Antibody side chains at the surface of YgiN

The target is YgiN, a small bacterial quinol monooxygenase. The site is mostly helical, running from E60 to D79 with short loop segments, and is bordered by a strand carrying I88 and L90, the loop at E85 and P86, and the stretch from Q33 to L35. It mixes polar and charged groups with exposed hydrophobic side chains.

Target sequence: MVKLAILAKLEAKPGKENELAELLINALPLVQQELGTVSWYALKLGPTTFGIFDTFESEESRQTHLSGKLVAALMSAADDLFEPEPSIELAEIIAFK

Starting antibody Fv: VH: EVQLVESGGGLVQPGGSLRLSCAASGYTFRWHPMHWVRQAPGKGLEWVGMILPVTGYTRFNPNFKDRFTISADTSKNTAYLQMNSLRAEDTAVYYCATGDHGRIAFAYWGQGTLVTVSS VL: DIQMTQSPSSLSASVGDRVTITCKSSQSLYDEDYKGDKLAWYQQKPGKAPKLLIYWASSLESGVPSRFSGSGSGTDFTLTISSLQPEDFATYYCQQQGPLDATFGQGTKVEIK

Folding the sequences together gives this model.
Amino acid sequence: MVKLAILAKLEAKPGKENELAELLINALPLVQQELGTVSWYALKLGPTTFGIFDTFESEESRQTHLSGKLVAALMSAADDLFEPEPSIELAEIIAFK
Amino acid sequence: EVQLVESGGGLVQPGGSLRLSCAASGYTFRWHPMHWVRQAPGKGLEWVGMILPVTGYTRFNPNFKDRFTISADTSKNTAYLQMNSLRAEDTAVYYCATGDHGRIAFAYWGQGTLVTVSS
Amino acid sequence: DIQMTQSPSSLSASVGDRVTITCKSSQSLYDEDYKGDKLAWYQQKPGKAPKLLIYWASSLESGVPSRFSGSGSGTDFTLTISSLQPEDFATYYCQQQGPLDATFGQGTKVEIK
Repeated sequence: MVKLAILAKLEAKPGKENELAELLINALPLVQQELGTVSWYALKLGPTTFGIFDTFESEESRQTHLSGKLVAALMSAADDLFEPEPSIELAEIIAFK
Repeated sequence: EVQLVESGGGLVQPGGSLRLSCAASGYTFRWHPMHWVRQAPGKGLEWVGMILPVTGYTRFNPNFKDRFTISADTSKNTAYLQMNSLRAEDTAVYYCATGDHGRIAFAYWGQGTLVTVSS
Repeated sequence: DIQMTQSPSSLSASVGDRVTITCKSSQSLYDEDYKGDKLAWYQQKPGKAPKLLIYWASSLESGVPSRFSGSGSGTDFTLTISSLQPEDFATYYCQQQGPLDATFGQGTKVEIK
């Protein structure tokens, strides 16, 4: 039963929007190996704004995700693809389907 | 260049408290777990605990959970180890250490700060 | 929860000798996501912070001499110094490496005869 989520926002650098989208699409195999990450969604929120929404059953799983290979891939690309570091919001899930 | 600098060590009486600092530079502090490791004189390395600064999430070696806390100030790129109810066996050099997401292992260490718990 | 047991606790060897140090974990350290064993080796000289030698069981850290190598998988790991040099006098530690925890072996002191 999922209890916790992360809501992240990524703002693409000018001209890097498609490359950031492709990075997120191609990240799926990395996150599929994370047993503690129950759901993971890469989102396009606007022309230059992307999001990630993911869900977890425990705080340990959420923290492990933040130290995992997907985050490493995003941080290695940060200077090239998005202007600020991602914003991260930790959330409690109060309802789900 | 990654640098970690511990400070705050010194002489303290049994039952006392001390806060150690680990100032970090040269990398993205908030996204990397920061670990505290100690070494008593003539003894091996002992993991104390960690913090992930972006979230404030901590874990501890069970031997320290009730007496020690770990915190971070991401605006200062600094982690802290708060030690309470100190005992003679807490006498040690205290290191902070971190790695990158690929290696995970502790590629970067501070030089250590000595804590002496003695009457 | 993971326990790390090193052997021997100490050893003496001559310059040029091949030295091996073993490390055993109470649980497998293999990680399917990283496709590697979560095991590191450190060298520590008196009065100094530890220095990373080997990560992911067998990957040599940059700047570490090639006479150092790591091997093993699962629960059994070995650090080898192929030709001991005078500067290799030190204590060596294995470590279960993780982003959220760590466990060190008790150490192996290598003394030069």

Antibody residues carry the prefix H: for the heavy chain or L: for the light chain, and target residues have no prefix. Numbering is sequential along each chain. All the structures and outcomes here are computed predictions, and none has been checked by experiment.

In the starting model, CDR-H1 rests on the hydrophobic patch around V71, CDR-H2 and CDR-L3 gather around E60 and Q63, CDR-H3 touches A72, and CDR-L1 reaches Q33 and K69. Each trial is made on the running best, initially this design, and compared with it.

Trial 1. With H:R59N, the binder is expected to bind less tightly. H:R59, in CDR-H2, forms a salt bridge with E60. Asparagine is neutral and much shorter, so it probably offers neither the charge nor the reach to meet that carboxylate. The variant has no reliable pose, which leaves this an inference from the starting structure. Arginine stays.

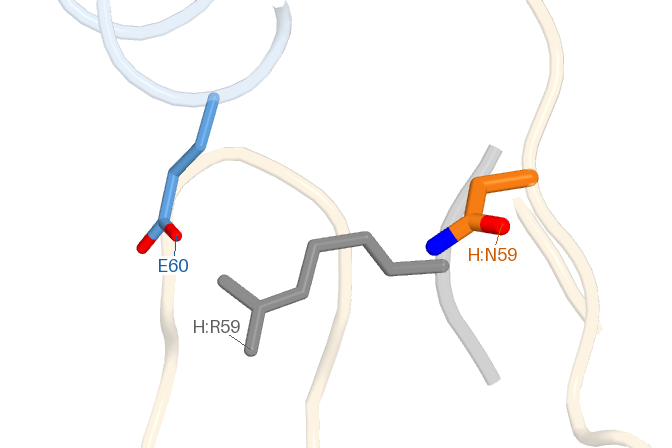
H:R59N beside target E60, with the old side chain in gray, the new one in orange and the target's residues in blue. The close-ups each come from a single predicted structure, whose polar contacts are dashed; some don't hold up in repeat predictions, and the text doesn't count them.

Trial 2. For H:L52F + L:Y34F, predicted binding deteriorates relative to the running best. H:L52 in CDR-H2 packs against L66, and L:Y34 in CDR-L1 lies against K69. The first change puts a larger, rigid ring into a leucine-to-leucine contact, while the second removes a hydroxyl near a lysine. Either could be costly, but they come together and the complex is too uncertain to separate them. Neither is kept.

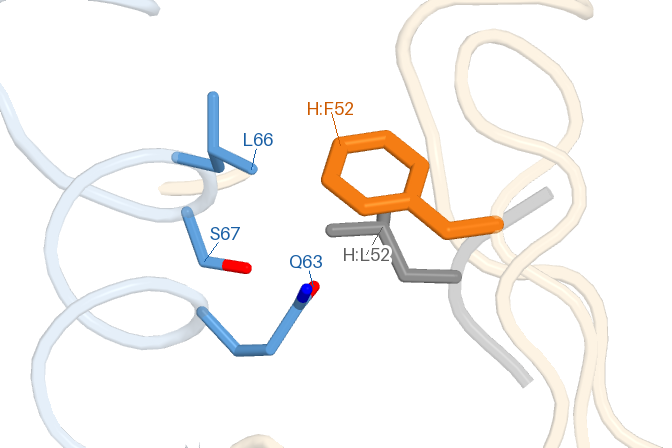
H:L52F with target Q63, L66 and S67.

Trial 3. In the H:Y57R + L:D33S variant, binding to the target probably deteriorates, and by a large margin. H:Y57 in CDR-H2 packs on E59 and Q63, and L:D33 in CDR-L1 packs on Q33. Arginine might look a natural partner for E59, but it gives up the flat ring that lies across two side chains. Serine, meanwhile, shortens L:D33 and removes its charge. No dependable placement emerges to show which matters more, and both changes are dropped.

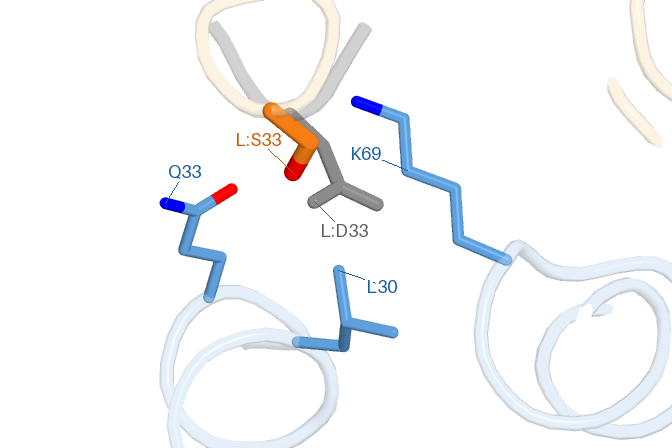
L:D33S, laid onto the earlier design's pose, with target L30, Q33 and K69.

Trial 4. H:W31M is probably a looser binder than the running best. H:W31, in CDR-H1, covers V71, M75 and I88, bridging the helix and the strand. Methionine is also hydrophobic, but it is slim and flexible, and is unlikely to span all three as the indole does. Its own contacts cannot be read with confidence. The tryptophan remains.

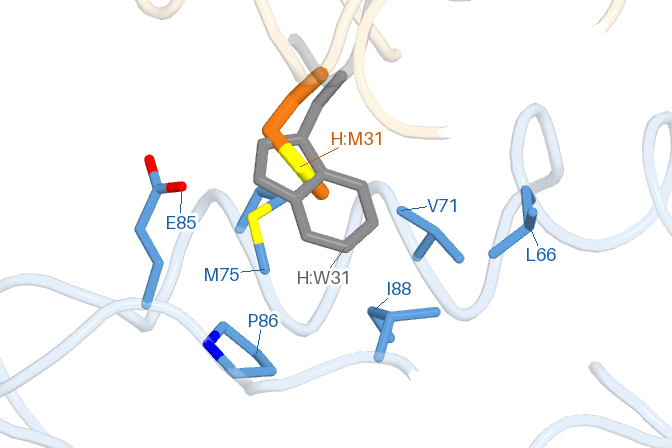
H:W31M, laid onto the earlier design's pose, with target L66, V71, M75, E85, P86 and I88.

Trial 5. Under L:L100M, the interface is predicted to become weaker. L:L100 in CDR-L3 sits against E60, Q63 and T64. These are polar residues, but their carbon atoms provide a surface for a compact hydrophobic group. Methionine has a similar volume in a longer, unbranched form, so the loss suggests that shape matters here, though the variant's pose is too doubtful to confirm it. Leucine is retained.

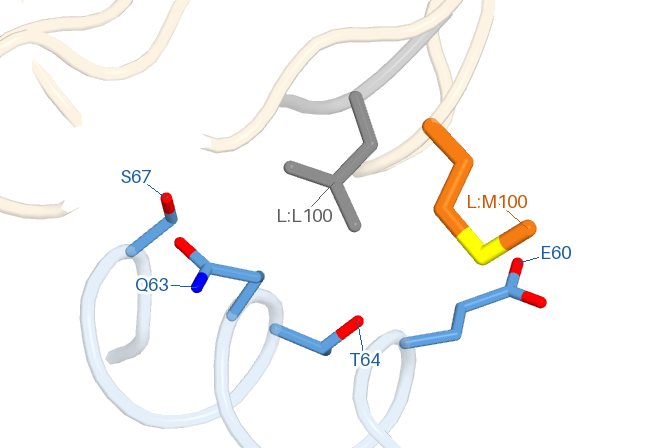
L:L100M, laid onto the earlier design's pose, with target E60, Q63, T64 and S67.

Trial 6. The computed effect of L:Y34Q on binding is unfavorable. The tyrosine packs on K69, and an aromatic face is a good partner for a lysine's long chain and positive tip. Glutamine keeps some polarity but has no ring, and the model no longer settles on a binding mode. The ring probably contributes, although the phenylalanine in trial 2 came with another change and cannot tell us whether a ring alone is enough. L:Y34 stays.

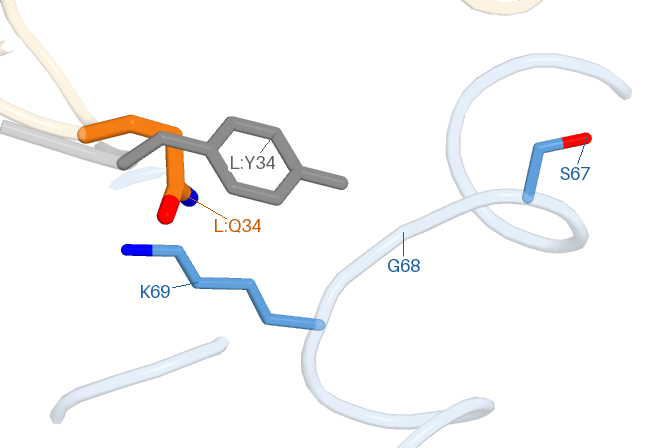
L:Y34Q, laid onto the earlier design's pose, with target S67, G68 and K69.

Trial 7. With H:T55A, binding is expected to be less tight. H:T55 does two jobs in CDR-H2: it hydrogen bonds to Q63, and it packs on Q63 and L90. Threonine suits this boundary between polar and hydrophobic surface because it carries both a hydroxyl and a methyl. Alanine removes both, which plausibly explains the loss, though there is no trustworthy structure of the variant. The change is discarded.

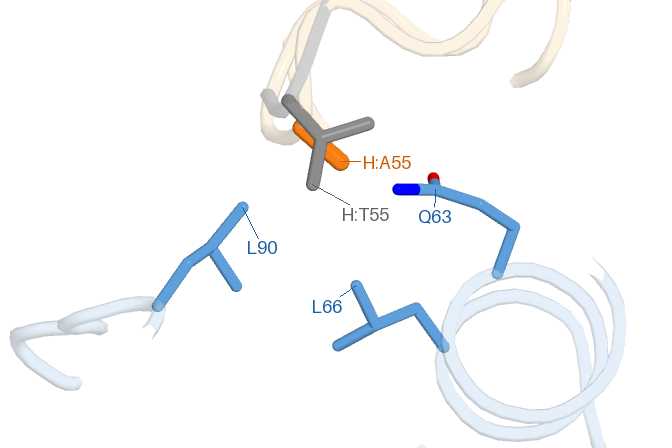
H:T55A, laid onto the earlier design's pose, with target Q63, L66 and L90.

Trial 8. For L:P99A + L:L100I, modelled binding falls below the running best. L:P99 only grazes S67, but proline also restrains the CDR-L3 backbone. Isoleucine moves the branch of L:L100 closer to the main chain, altering the shape offered to E60, Q63 and T64. A looser loop or a poorer fit could be responsible, and the uncertain pose does not distinguish them. Both original residues remain.

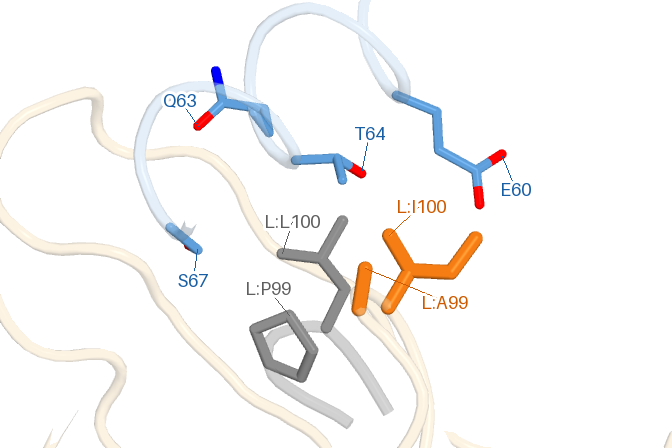
L:P99A + L:L100I, laid onto the earlier design's pose, with target E60, Q63, T64 and S67.

Trial 9. The H:T28S + L:D33Y variant probably binds the target less well. H:T28 in CDR-H1 has no steady contact, whereas L:D33 touches Q33, so suspicion falls more readily on the bulky tyrosine. However, this variant cannot be placed with confidence, and as in trial 3 the aspartate is not changed on its own. The starting design is still the running best.

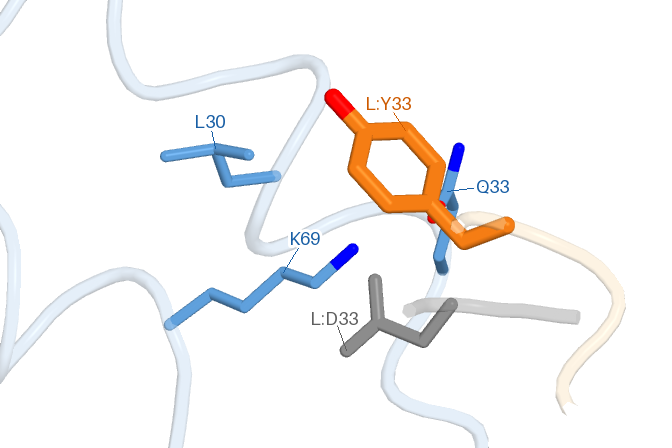
L:D33Y, laid onto the earlier design's pose, with target L30, Q33 and K69.

Trial 10. L:E32S + L:L100H is probably looser than the running best. L:E32 in CDR-L1 makes no lasting contact at this stage. Histidine replaces the leucine against E60, Q63 and T64 with a flat, polar ring, and the binding mode again becomes unclear. The result fits a preference for leucine, though only the methionine in trial 5 tests that position alone. Neither change is carried forward.

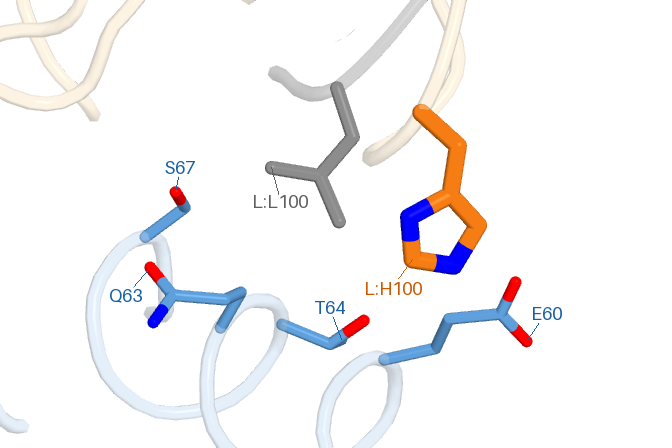
L:L100H with target E60, Q63, T64 and S67.

Trial 11. Under H:T28R, the interface is predicted to become much stronger. The threonine makes no steady contact, but arginine reaches out from CDR-H1 to form salt bridges with both D79 and E85, and it packs on E85 too. Nearby, H:W31 also gains packing on E85. The likely explanation is that a long, positive side chain can engage two carboxylates that threonine leaves unused, anchoring the loop beside the hydrophobic patch. This variant becomes the running best.

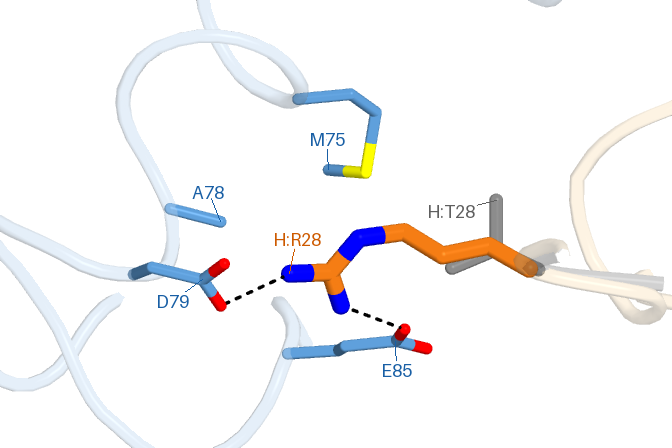
H:T28R with target M75, A78, D79 and E85.

Trial 12. The computed effect of H:I104L + L:K38R is favorable. Position H:104 is in CDR-H3 and L:38 is in CDR-L1, and neither holds a steady contact with the target before or after. Both changes are conservative and may adjust how the loops are supported, but the contacts do not explain the gain or assign it to either one. Both join H:T28R in the running best.

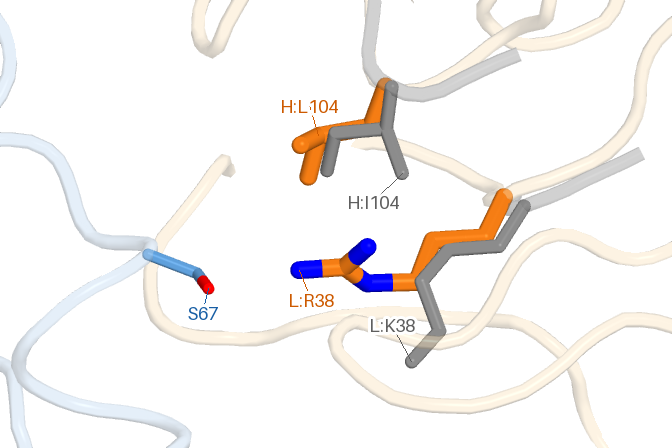
H:I104L + L:K38R with target S67.

Trial 13. With H:G102P, the binder is expected to bind more tightly. Neither glycine nor proline at this CDR-H3 position makes a steady contact. The visible difference lies elsewhere: H:H101 loses its packing on S67, and H:P33 in CDR-H1 now packs there. Proline restricts the backbone far more than glycine does, so it may hold the loop in a useful shape and let the antibody seat a little differently. The change is carried forward.

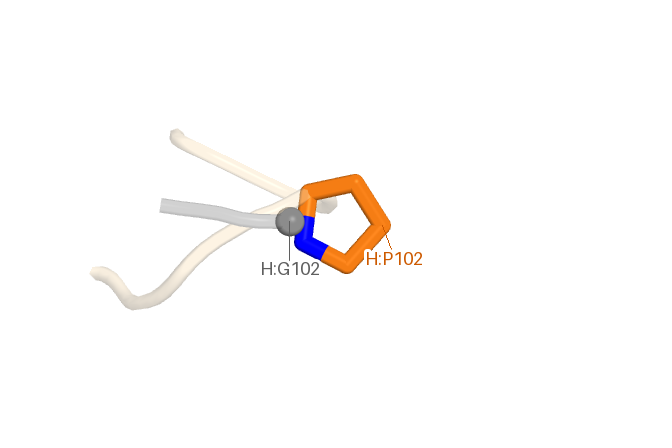
H:G102P, with no target residue close enough to be drawn.

Trial 14. For H:W31N, predicted binding deteriorates sharply relative to the running best. The tryptophan now packs on V71, M75, E85 and I88 and hydrogen bonds to E85. The small, polar asparagine only brushes L66, S67, V71 and M75. The salt bridge from H:R59 to E60 also disappears, across the interface, which suggests that the indole helps set the position of the whole antibody. H:W31 stays.

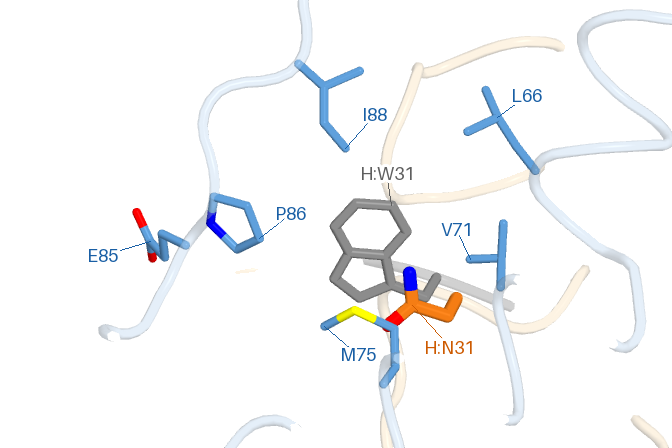
H:W31N with target L66, V71, M75, E85, P86 and I88.

Trial 15. When H:W31M is made on the current running best, binding probably deteriorates, and greatly. As in trial 4, no convincing pose is found. Methionine cannot match the ring's breadth or its hydrogen bond to E85, and the changes kept since then do not make up for it. Read alongside asparagine, this suggests that neither polarity nor hydrophobicity alone replaces the indole. The tryptophan is kept.

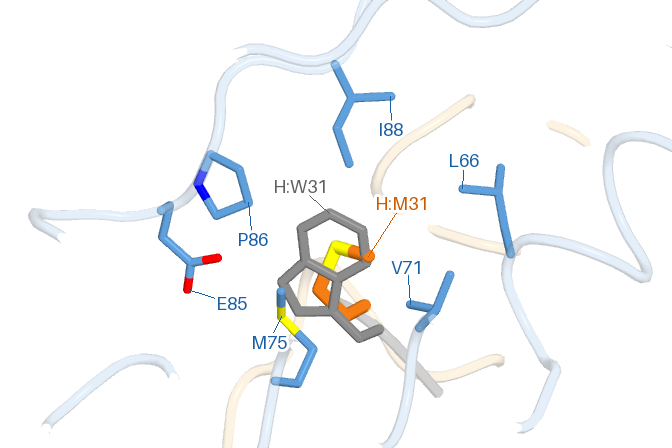
H:W31M with target L66, V71, M75, E85, P86 and I88.

Trial 16. L:E32F is probably indistinguishable from the running best. By now the glutamate packs on L35, while phenylalanine makes no steady contact, despite being the more obvious partner for a leucine. Losing the contact and the charge costs nothing apparent, so this position seems peripheral. With no gain, L:E32 remains.

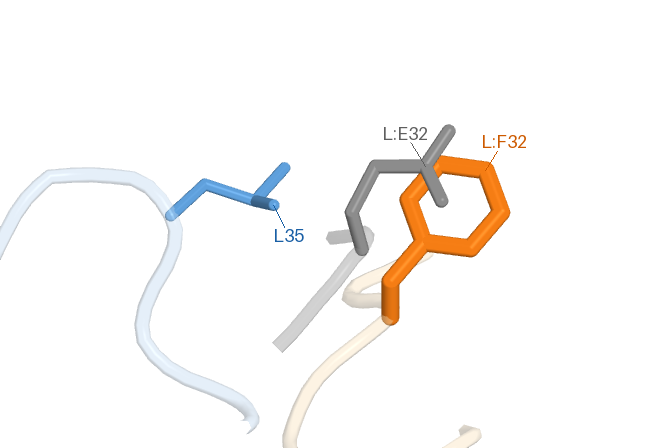
L:E32F with target L35.

Trial 17. Under H:R28Y + L:E32D, the interface is expected to become weaker. H:R28 packs on M75 and forms salt bridges with D79 and E85. Tyrosine keeps the M75 packing and hydrogen bonds to D79, but both salt bridges go. The shorter aspartate at L:32 loses L35. Since that contact seemed dispensable in trial 16, the arginine is the likelier source of the loss, though the pair does not prove it. Neither change is kept.

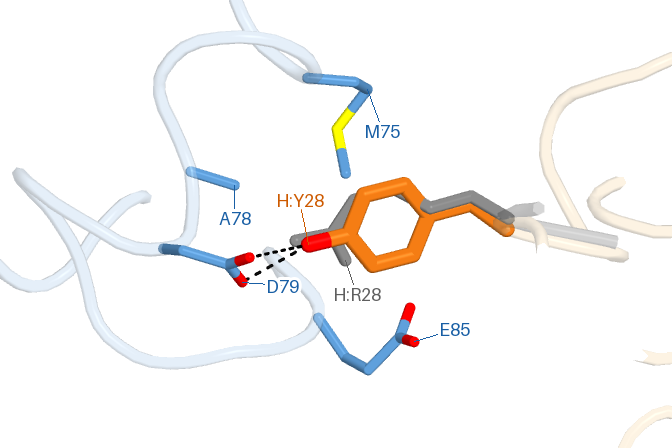
H:R28Y with target M75, A78, D79 and E85.

Trial 18. The computed effect of H:R28F is strongly unfavorable. Phenylalanine packs on M75 and A78 but offers nothing to the carboxylates of D79 and E85. With this change made alone, extra hydrophobic contact evidently fails to replace the salt bridges. Tyrosine's smaller loss would fit partial compensation by its hydroxyl, bearing in mind that it came with a second change. Arginine stays.

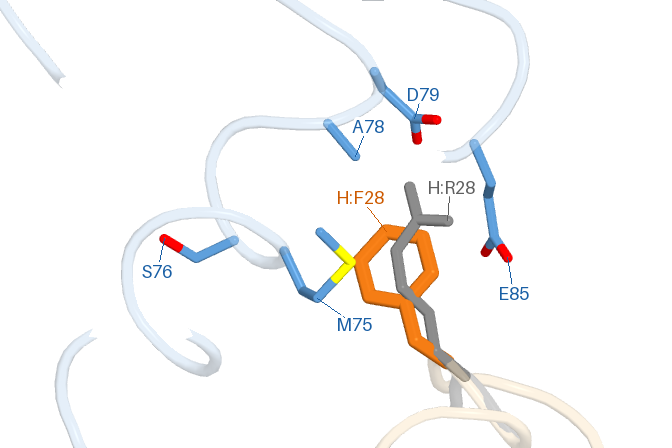
H:R28F with target M75, S76, A78, D79 and E85.

The overall best is the design from trial 13, carrying H:T28R + H:G102P + H:I104L + L:K38R. It is predicted to bind far better than the start, and its interface is modelled with confidence.

Final design: VH: EVQLVESGGGLVQPGGSLRLSCAASGYRFRWHPMHWVRQAPGKGLEWVGMILPVTGYTRFNPNFKDRFTISADTSKNTAYLQMNSLRAEDTAVYYCATGDHPRLAFAYWGQGTLVTVSS VL: DIQMTQSPSSLSASVGDRVTITCKSSQSLYDEDYKGDRLAWYQQKPGKAPKLLIYWASSLESGVPSRFSGSGSGTDFTLTISSLQPEDFATYYCQQQGPLDATFGQGTKVEIK

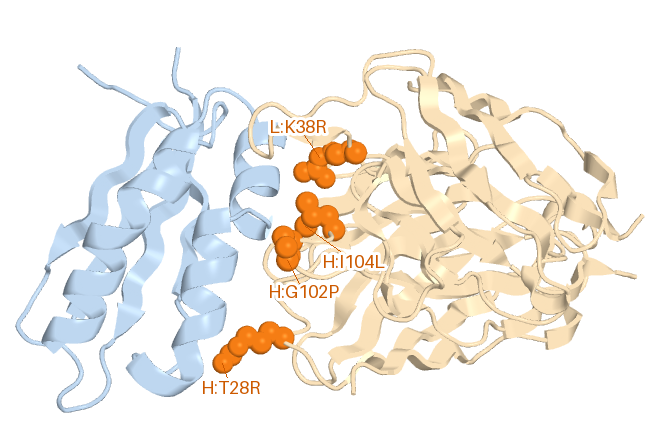
The whole final complex, with the target in pale blue, the binder in pale orange and the side chains that differ from the start as orange spheres.

The predictions favor, above all, a long positive side chain and a broad aromatic one close together in CDR-H1. H:R28 pairs with D79 and E85, joined in the final model by a salt bridge from H:R30 to E85. H:W31 covers V71, M75 and I88 and hydrogen bonds to E85. The clearest things to avoid are an uncharged ring at H:28 and a smaller side chain at H:31.

Around E60 and Q63, the predictions favor arginine at H:59 for its salt bridge, threonine at H:55 for its hydrogen bond and packing, and leucine at L:100 for its shape. Tyrosine at L:34 is preferred to glutamine against K69. H:L52 on L66, H:Y57 on E59 and Q63, L:P99 on T64, and L:D33, which ends up hydrogen bonded to K69 and the L35 backbone, also look worth keeping, though they were changed only in pairs. L:32 tolerates phenylalanine without benefit. Away from direct contact, the predictions favor proline at H:102 and the pair H:L104 and L:R38, possibly for the way they shape the loops.